# Side-chain requirements for a minibinder against a DUF2726 domain

A surface that mixes hydrophobic side chains, charged groups and an exposed strand edge poses a chemical problem: a binder must cover the nonpolar parts while compensating the polar ones for the water they lose. The site studied here, on the DUF2726 domain-containing protein of Posidoniimonas corsicana, has all three features.

Target sequence: MPKRSPLLDSDSRSPYSPQPRLISAGELRFYHTVLEPGFGNRFYIGVQVPMTAVLRVDEDQWDRAAGRKIRQKRFDFVLAYPKTFRIAAVIELDDLTHRSPSRRRRDRFVEEALLQAGVLLVRIPVYRKYDAKRIRAMIQRRLREHRTRKNTA

Starting minibinder, 65 residues: MKKEEKIGGYTVELEKSESGKYYKVILYGDKPTLPFFGNTGLFLKEKDAEKEYNHNLEEAKSLSK

Predicted complex (target, then binder):
């Protein structure tokens, strides 16, 4: 047999190459203009975080639809407390102009799962230019209100 | 149920989700030339969603001045 592993030839024929960057250009712009300046000193800012790092599913559900759905989702940004890595918020950038019906169904699943699990989700439209101070103030307010609702519920 | 107001090129919305299990509260700008502040908030209780909707109304008024 001429080869045992058709995906690996010589170095000049590797099927693998590095990604040019970890996140998209739009995500990078949001990170640098909004998130890092406002939250980088107080939170760990995770990018491209698997939903399975944020939510657990009951063991009897892992091999069912609920478990399969969370294994395939990654979040754009997660704020975590730096000492404990407890999740403070999930932040998603949305392109509202390109929503399909199947995308909307996935969005509803994610929204419901996070909300019922008590995880704060903030969705922010993709724009060319952000009012960074207002967005940071809104996120900070949502974090405070979320803690208050969890403490009194 | 659904609430909607338009203020100075911004739209403020509150709606119950299609499943009926939660509420969505939305602020967004309607034109690409506006300075944008937009977001979607999610709430289990209508009272919490209404509080956020009213906050978004004030934000839209502030952005329109």
């Amino acid at each position: 047999m001429p080869k045992r592993s058709p995906l690996l030839d010589s170095d000049s024929r590797s099927p693998y190459s590095p990604q040019p960057r970890l996140i998209s250009a739009g995500e990078l712009r949001f990170y640098h203009t909004v998130l890092e300046p406002g939250f980088g000193n107080r939170f760990y800012i995770g990018v491209q975080v698997p939903m399975t790092a944020v939510l657990r599913v009951d063991e009897d559900q892992w091999d069912r639809a609920a478990g399969r759905k969370i294994r395939q989702k990654r979040f754009d940004f997660v704020l975590a407390y730096p000492k404990t890595f407890r999740i403070a918020a999930v932040i998603e950038l949305d392109d509202l102009t390109h929503r399909s019906p199947s995308r909307r169904r996935r969005d509803r699943f994610v929204e419901e799962a996070l909300l019922q699990a008590g995880v704060l989700l903030v969705r922010i439209p993709v724009y060319r230019k952000y009012d960074a101070k207002r967005i940071r103030a809104m996120i900070q307010r949502r974090l405070r209100e979320h803690r208050t609702r969890k403490n009194t519920a | 149920m659904k609430k909607e107001e338009k203020i100075g090129g911004y739209t403020v919305e509150l709606e119950k989700s299609e499943s009926g299990k939660y509420y969505k509260v939305i602020l967004y700008g309607d034109k690409p030339t506006l300075p944008f502040f937009g977001n979607t908030g999610l709430f289990l209780k209508e009272k919490d969603a209404e509080k956020e909707y009213n906050h978004n109304l004030e934000e839209a008024k502030s952005l329109s001045k």

Binder strand 4 meets the target through a backbone hydrogen bond from its Thr40 to target Arg123, with further contacts coming mainly from loops and helix 1. All structures and outcomes come from computation, and none from experiment. Each variant is made from the best design so far.

## Strand 4 and the neighboring loops

Phe43Glu is predicted to bind far more loosely than the starting design. On binder strand 4, Phe43 lies against target Arg149, and glutamate replaces that packing with a salt bridge. An exposed ion pair competes with water and may be a poor substitute for the broad face of a ring.

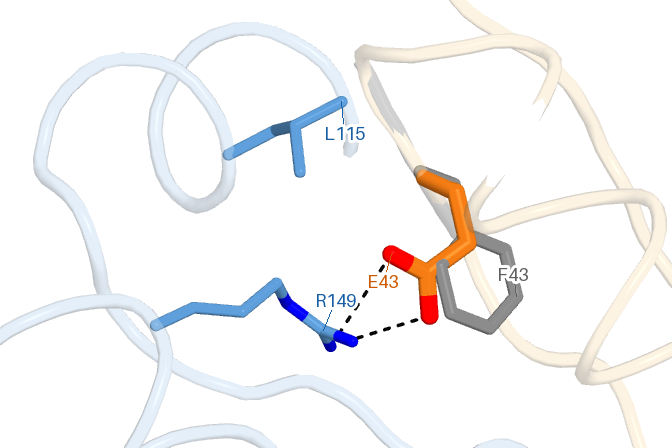
Phe43Glu, with the old side chain in gray, the new one in orange, and target Leu115 and Arg149 in blue. Throughout, dashed lines are the polar contacts of just the one model drawn; a bond that most other predictions lack is treated as absent in the text.

Relative to the starting design, the combination of Lys21Tyr, Lys24Ser and Phe43Leu is expected to bind far worse. It removes a glancing contact from binder Lys21 to target Gln116, the salt bridge from binder Lys24 to target Glu111, and the ring against target Arg149. No reliable pose emerges, and the three effects cannot be separated.

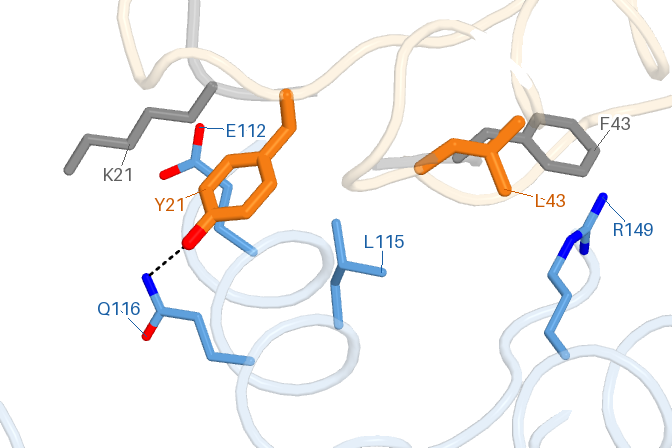
Lys21Tyr and Phe43Leu near target Glu112, Leu115, Gln116 and Arg149.

Consider Phe37Gln, which lowers the predicted affinity. In the binder loop before strand 4, Phe37 rests on target Arg134, Ile135 and Met138. Glutamine reaches target Asp131 and Ile135 instead, and binder Phe36 loses its backbone hydrogen bond to Asp131. Either that loss or the reduced nonpolar packing could contribute.

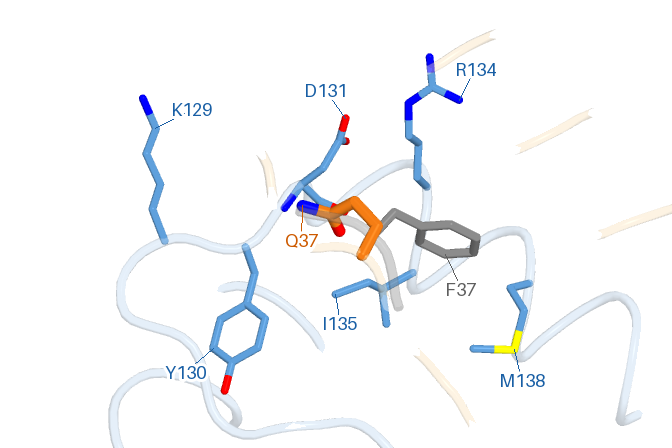
Phe37Gln among target Asp131, Arg134, Ile135 and Met138.

Within the binder, Leu42Phe increases the computed affinity and is carried forward. This strand 4 side chain keeps its contacts with target Glu111 and Leu121 and exchanges target Leu115 for Arg123. Aromatic rings pack well against arginine, which may explain the advantage over leucine, even though binder Lys24 loses its salt bridge to Glu111.

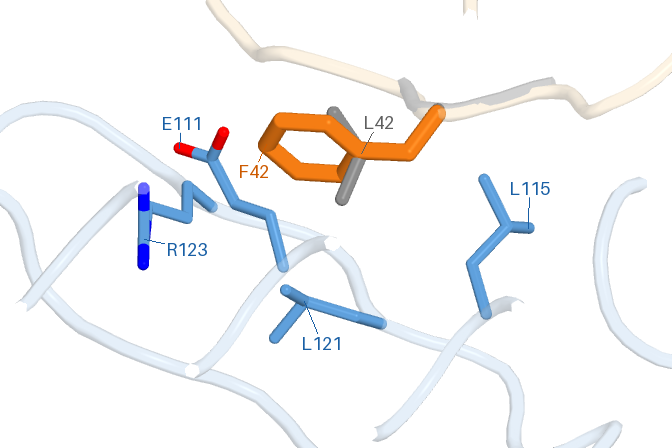
Leu42Phe beside target Glu111, Leu115, Leu121 and Arg123.

With Phe43Ile, the binder is predicted to hold the target far less firmly. Binder Phe43 lies against both target Arg142 and Arg149 at this stage, whereas the isoleucine variant cannot be placed with confidence. A branched aliphatic group may be unable to replace a flat ring here.

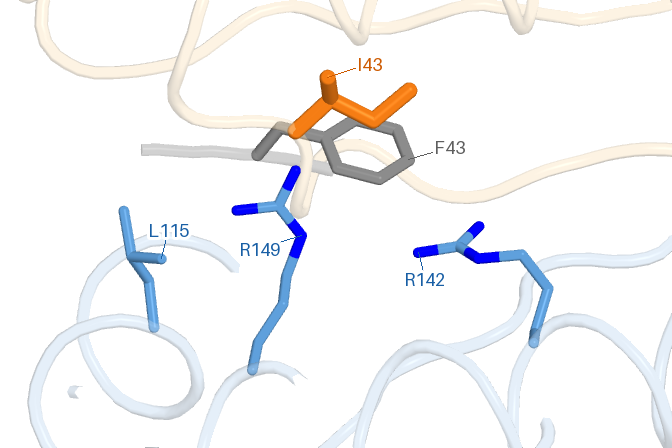
Phe43Ile near target Leu115, Arg142 and Arg149.

Following Phe37Val, Asn39Met and Gly41Ala, the binder is expected to bind more tightly, and all three are kept. On strand 4, Asn39 touches only target Met138, while methionine also reaches target Val122, Ile124 and Arg142. Binder Val37 contacts target Asp131, Arg134 and Met138, and binder Ala41 only grazes the surface. Fuller hydrophobic packing by methionine is a plausible cause, but no variant isolates it.

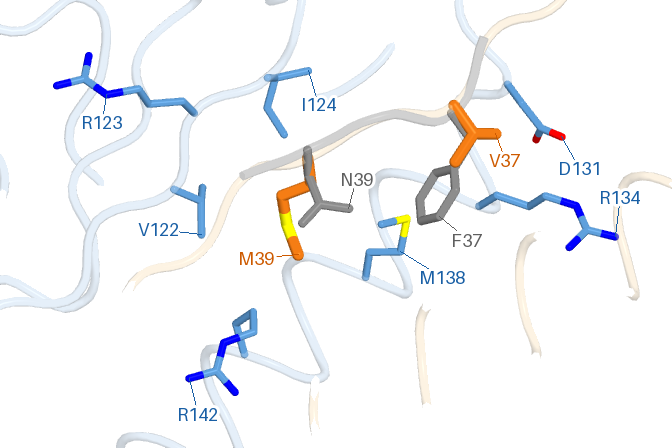
Asn39Met and Phe37Val with target Val122, Ile124, Asp131, Arg134, Met138 and Arg142.

## The loop contacts and the strand edge

Tyr22Leu is predicted to be about level with the best design so far and is not kept. In this binder loop, leucine preserves the packing against target Glu111, Glu112 and Leu115 but gives up the hydrogen bond to Glu111. That bond appears dispensable, though a new one from binder Ser19 to target Glu112 may compensate.

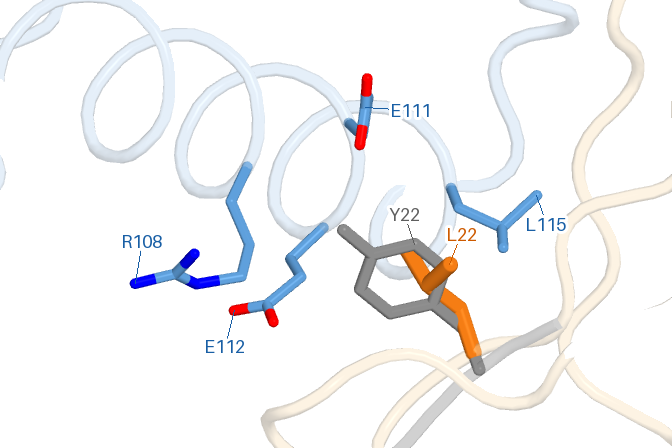
Tyr22Leu against target Arg108, Glu111, Glu112 and Leu115.

Relative to the best design so far, the variant with Leu34Ile, Phe36Ile and Leu63Ile is predicted to bind worse. Binder residue 34 trades packing against target Lys129 for a backbone hydrogen bond to Arg128. Binder residue 36 moves from target Tyr127 to Pro125, Arg128 and Tyr130, while binder residue 63 stays on target Arg134. The rearrangement may cost packing nearby, since binder Val37 leaves target Met138 and binder Met39 leaves target Arg142.

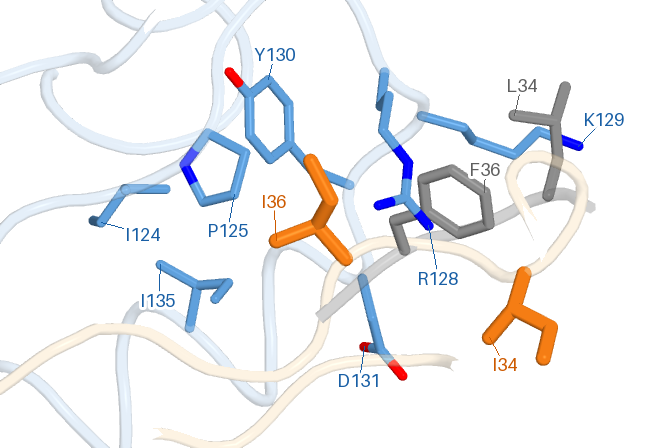
Phe36Ile and Leu34Ile beside target Pro125, Arg128, Lys129, Tyr130 and Asp131.

Consider Phe42Ser, which leaves the predicted affinity about level and is not adopted. The binder's ring by now spans target Glu111, Leu115, Leu121 and Arg123, whereas serine contacts only Glu111, forming a hydrogen bond. The pose shifts, and binder Phe36 gains contacts with target Arg134 and Ile135, which may offset the missing ring.

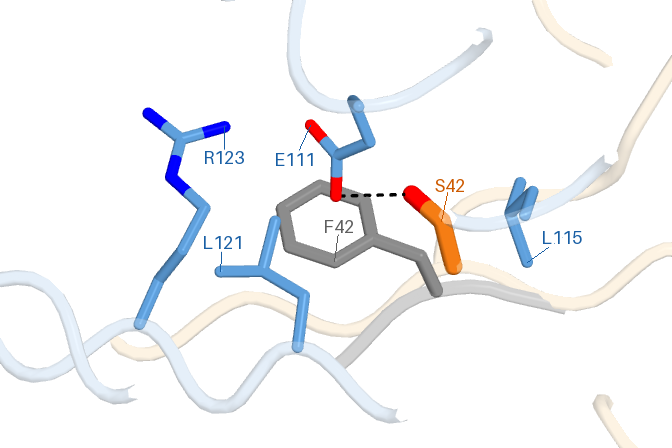
Phe42Ser beside target Glu111, Leu115, Leu121 and Arg123.

Within the binder, Gly38Pro greatly decreases the computed affinity. Gly38 on strand 4 brushes target Ile124, Pro125, Tyr127, Ile135 and Met138. Proline presses against Pro125, and binder Phe36 loses its contact with Tyr127 and its backbone bond to target Lys129. Added bulk and a restricted backbone may both be poorly tolerated at such a close approach.

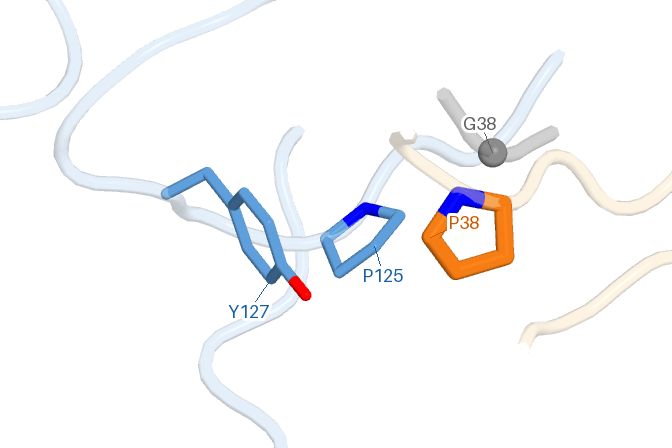
Gly38Pro next to target Pro125 and Tyr127.

With Val37Asn, the binder is predicted to hold the target about as firmly, and valine stays. The side chain moves from target Asp131, Arg134 and Met138 to Pro125 and Tyr127, while binder Phe36 picks up target Ile135 and Met138. A polar residue may be acceptable here when a neighbor takes over the hydrophobic surface, a change not seen with Phe37Gln.

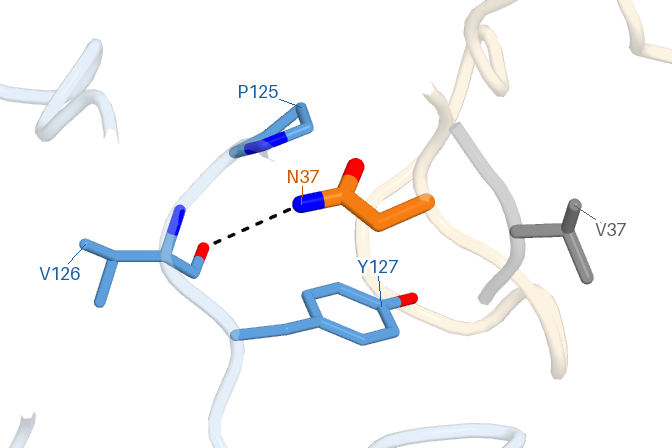
Val37Asn, with the old binder laid onto the new pose, near target Pro125, Val126 and Tyr127.

Following Phe36Gln, the binder is expected to bind more tightly, and the mutation is carried forward. Glutamine retains the packing against target Tyr127 and the backbone bond to target Asp131, but loses the one to target Lys129. Meanwhile Tyr28 on binder strand 3 settles against target Leu96, Pro125 and Tyr127. The benefit may therefore be indirect, and it comes despite the loss of polar bonds from binder Glu59 and Ser62 to target Arg134.

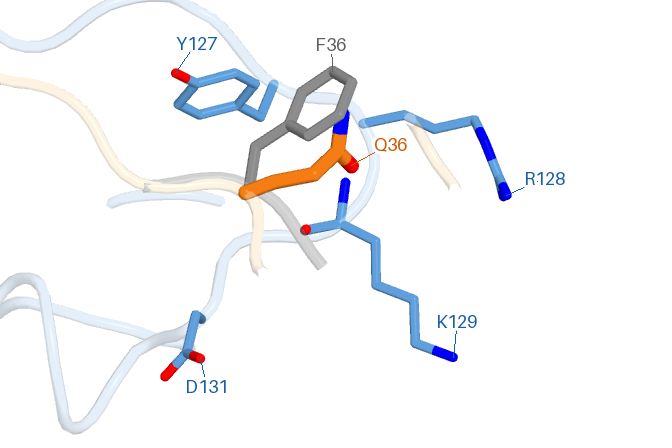
Phe36Gln beside target Tyr127, Arg128, Lys129 and Asp131.

## The binder's sheet and helix 1

Phe43Ile, made in this new background, is predicted to bind more loosely than the best design so far. Both side chains touch target Arg142, so the local contacts do not explain the difference. Farther away, binder Tyr28 loses contact with target Pro125 and Tyr127.

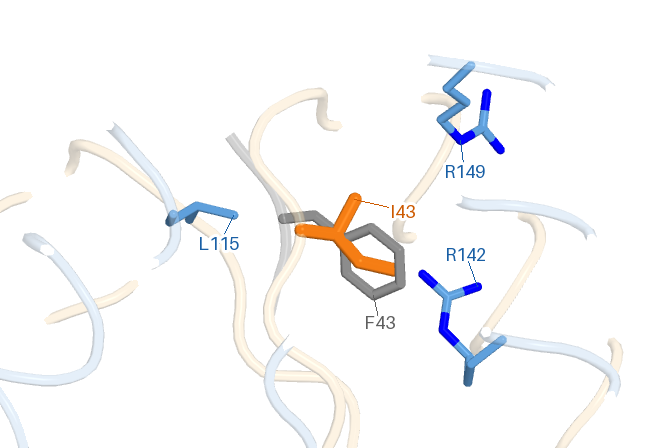
Phe43Ile with target Leu115, Arg142 and Arg149.

Relative to the best design so far, the variant with Leu27Ile, Phe42Lys and Leu44Val is expected to bind far worse. Beforehand, binder Leu27 rests on target Met138, and binder Phe42 and Leu44 share target Leu115. A charge beside target Leu115 and Leu121 could be costly, as could reshaping the two binder leucines, but there is no dependable pose to examine.

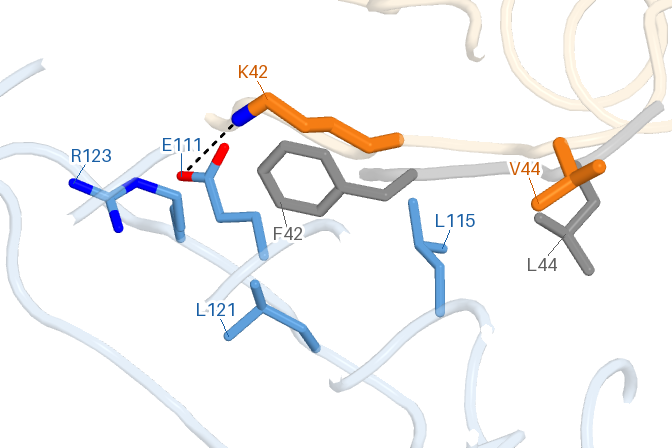
Phe42Lys and Leu44Val near target Glu111, Leu115, Leu121 and Arg123.

Consider His55Phe, which neither raises nor lowers the predicted affinity appreciably and is not kept. On binder helix 1, histidine both packs against and hydrogen-bonds to target Arg141. Phenylalanine retains only the packing, suggesting that a ring suffices without the bond.

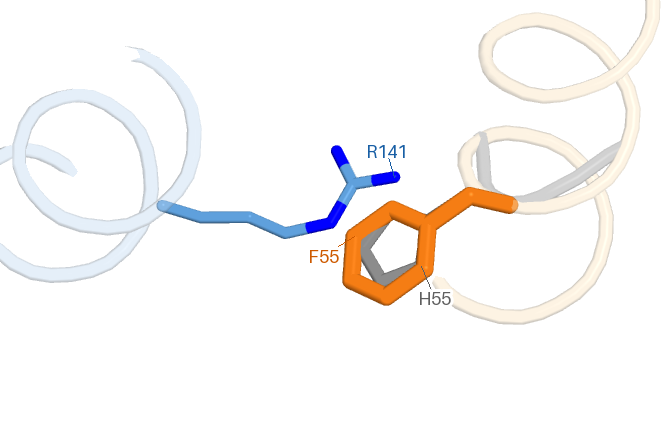
His55Phe against target Arg141.

Within the binder, Gly38Phe, Thr40Asp and His55Glu together sharply decrease the computed affinity. The pose shifts, with binder Phe38 against target Pro125. Binder Asp40 replaces the backbone pairing to target Arg123 with a salt bridge and sits near target Glu111. Binder Glu55 loses the hydrogen bond to target Arg141 and approaches target Glu145. Crowding, lost strand pairing and repulsion between like charges may all contribute.

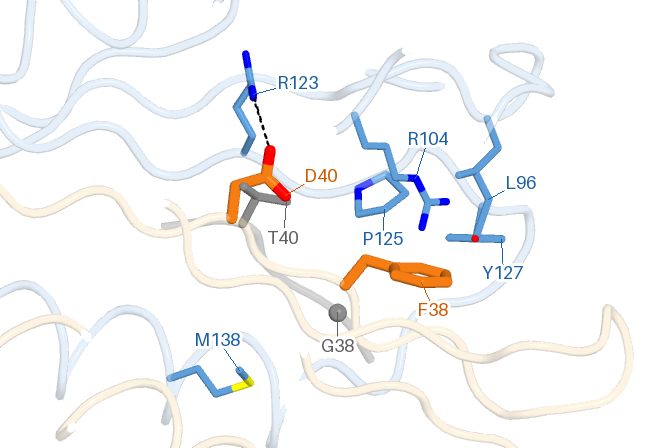
Gly38Phe and Thr40Asp with target Arg123, Pro125, Tyr127 and Met138.

With Gln36Phe, Gly38Ser and Phe42Leu, the binder is predicted to hold the target far less firmly. Binder Phe36 adds a contact with target Tyr130, Ser38 meets target Pro125, and Leu42 no longer reaches target Arg123. Binder Tyr28 also leaves target Leu96, Pro125 and Tyr127. Two of these mutations reverse earlier gains, which plausibly accounts for part of the drop.

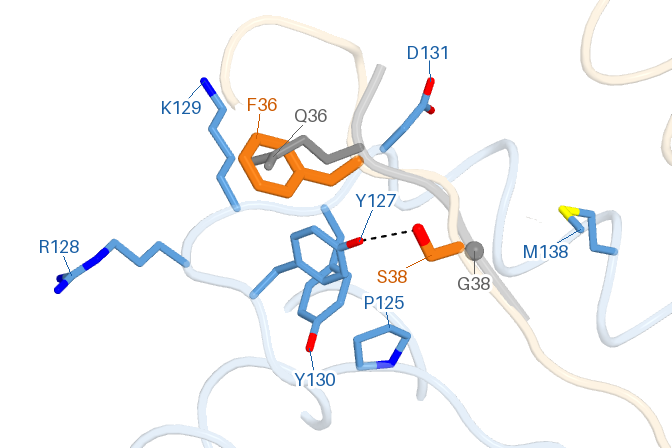
Gln36Phe and Gly38Ser near target Pro125, Tyr127, Tyr130, Asp131 and Met138.

Following Gly38Ser alone, the binder is expected to bind less tightly, although the loss is smaller than for the triple mutation. Serine contacts target Pro125 and hydrogen-bonds to target Tyr127, yet binder Tyr28 again loses its packing on both and on target Leu96. Even a small side chain seems to disturb the fit that glycine permits.

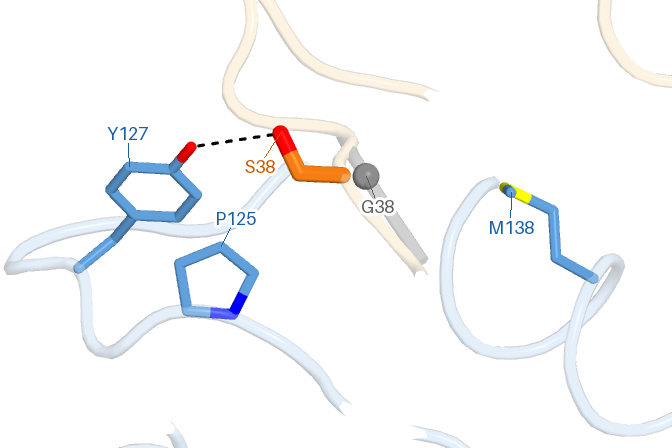
Gly38Ser next to target Pro125, Tyr127 and Met138.

## The interface as a whole

The best design overall carries Phe36Gln, Phe37Val, Asn39Met, Gly41Ala and Leu42Phe. It is predicted to bind far better than the starting design, and its interface is modelled with confidence.

Final sequence: MKKEEKIGGYTVELEKSESGKYYKVILYGDKPTLPQVGMTAFFLKEKDAEKEYNHNLEEAKSLSK

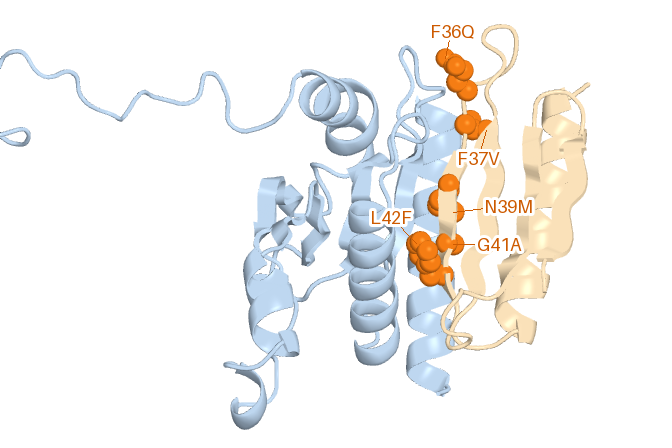
The final complex, with the target in pale blue, the binder in pale orange and the mutated side chains as orange spheres.

The predictions favor a binder strand that pairs with target Arg123 through the backbone of Thr40 and carries nonpolar side chains along it. Binder position 38 does best as glycine and position 43 as phenylalanine. Methionine at 39 covers target Val122, Ile124 and Met138, though its benefit is seen only together with binder Val37 and Ala41. At binder position 42, phenylalanine is preferred to leucine, while serine matches it in a shifted pose.

Around this strand, the predictions favor glutamine at binder position 36, with Tyr28 lying against target Leu96, Pro125 and Tyr127. Binder positions 22, 37 and 55 tolerate leucine, asparagine and phenylalanine, respectively. Binder Glu18, Asp48 and Glu52 form salt bridges with target arginines, but no variant tests their value. The changes to avoid, as modelled, are adding a side chain at 38, replacing the ring at 43 and, less certainly, introducing charges at 40 or 42. A new salt bridge or hydrogen bond is not enough to raise predicted affinity in the variants where it comes at the cost of packing or backbone pairing.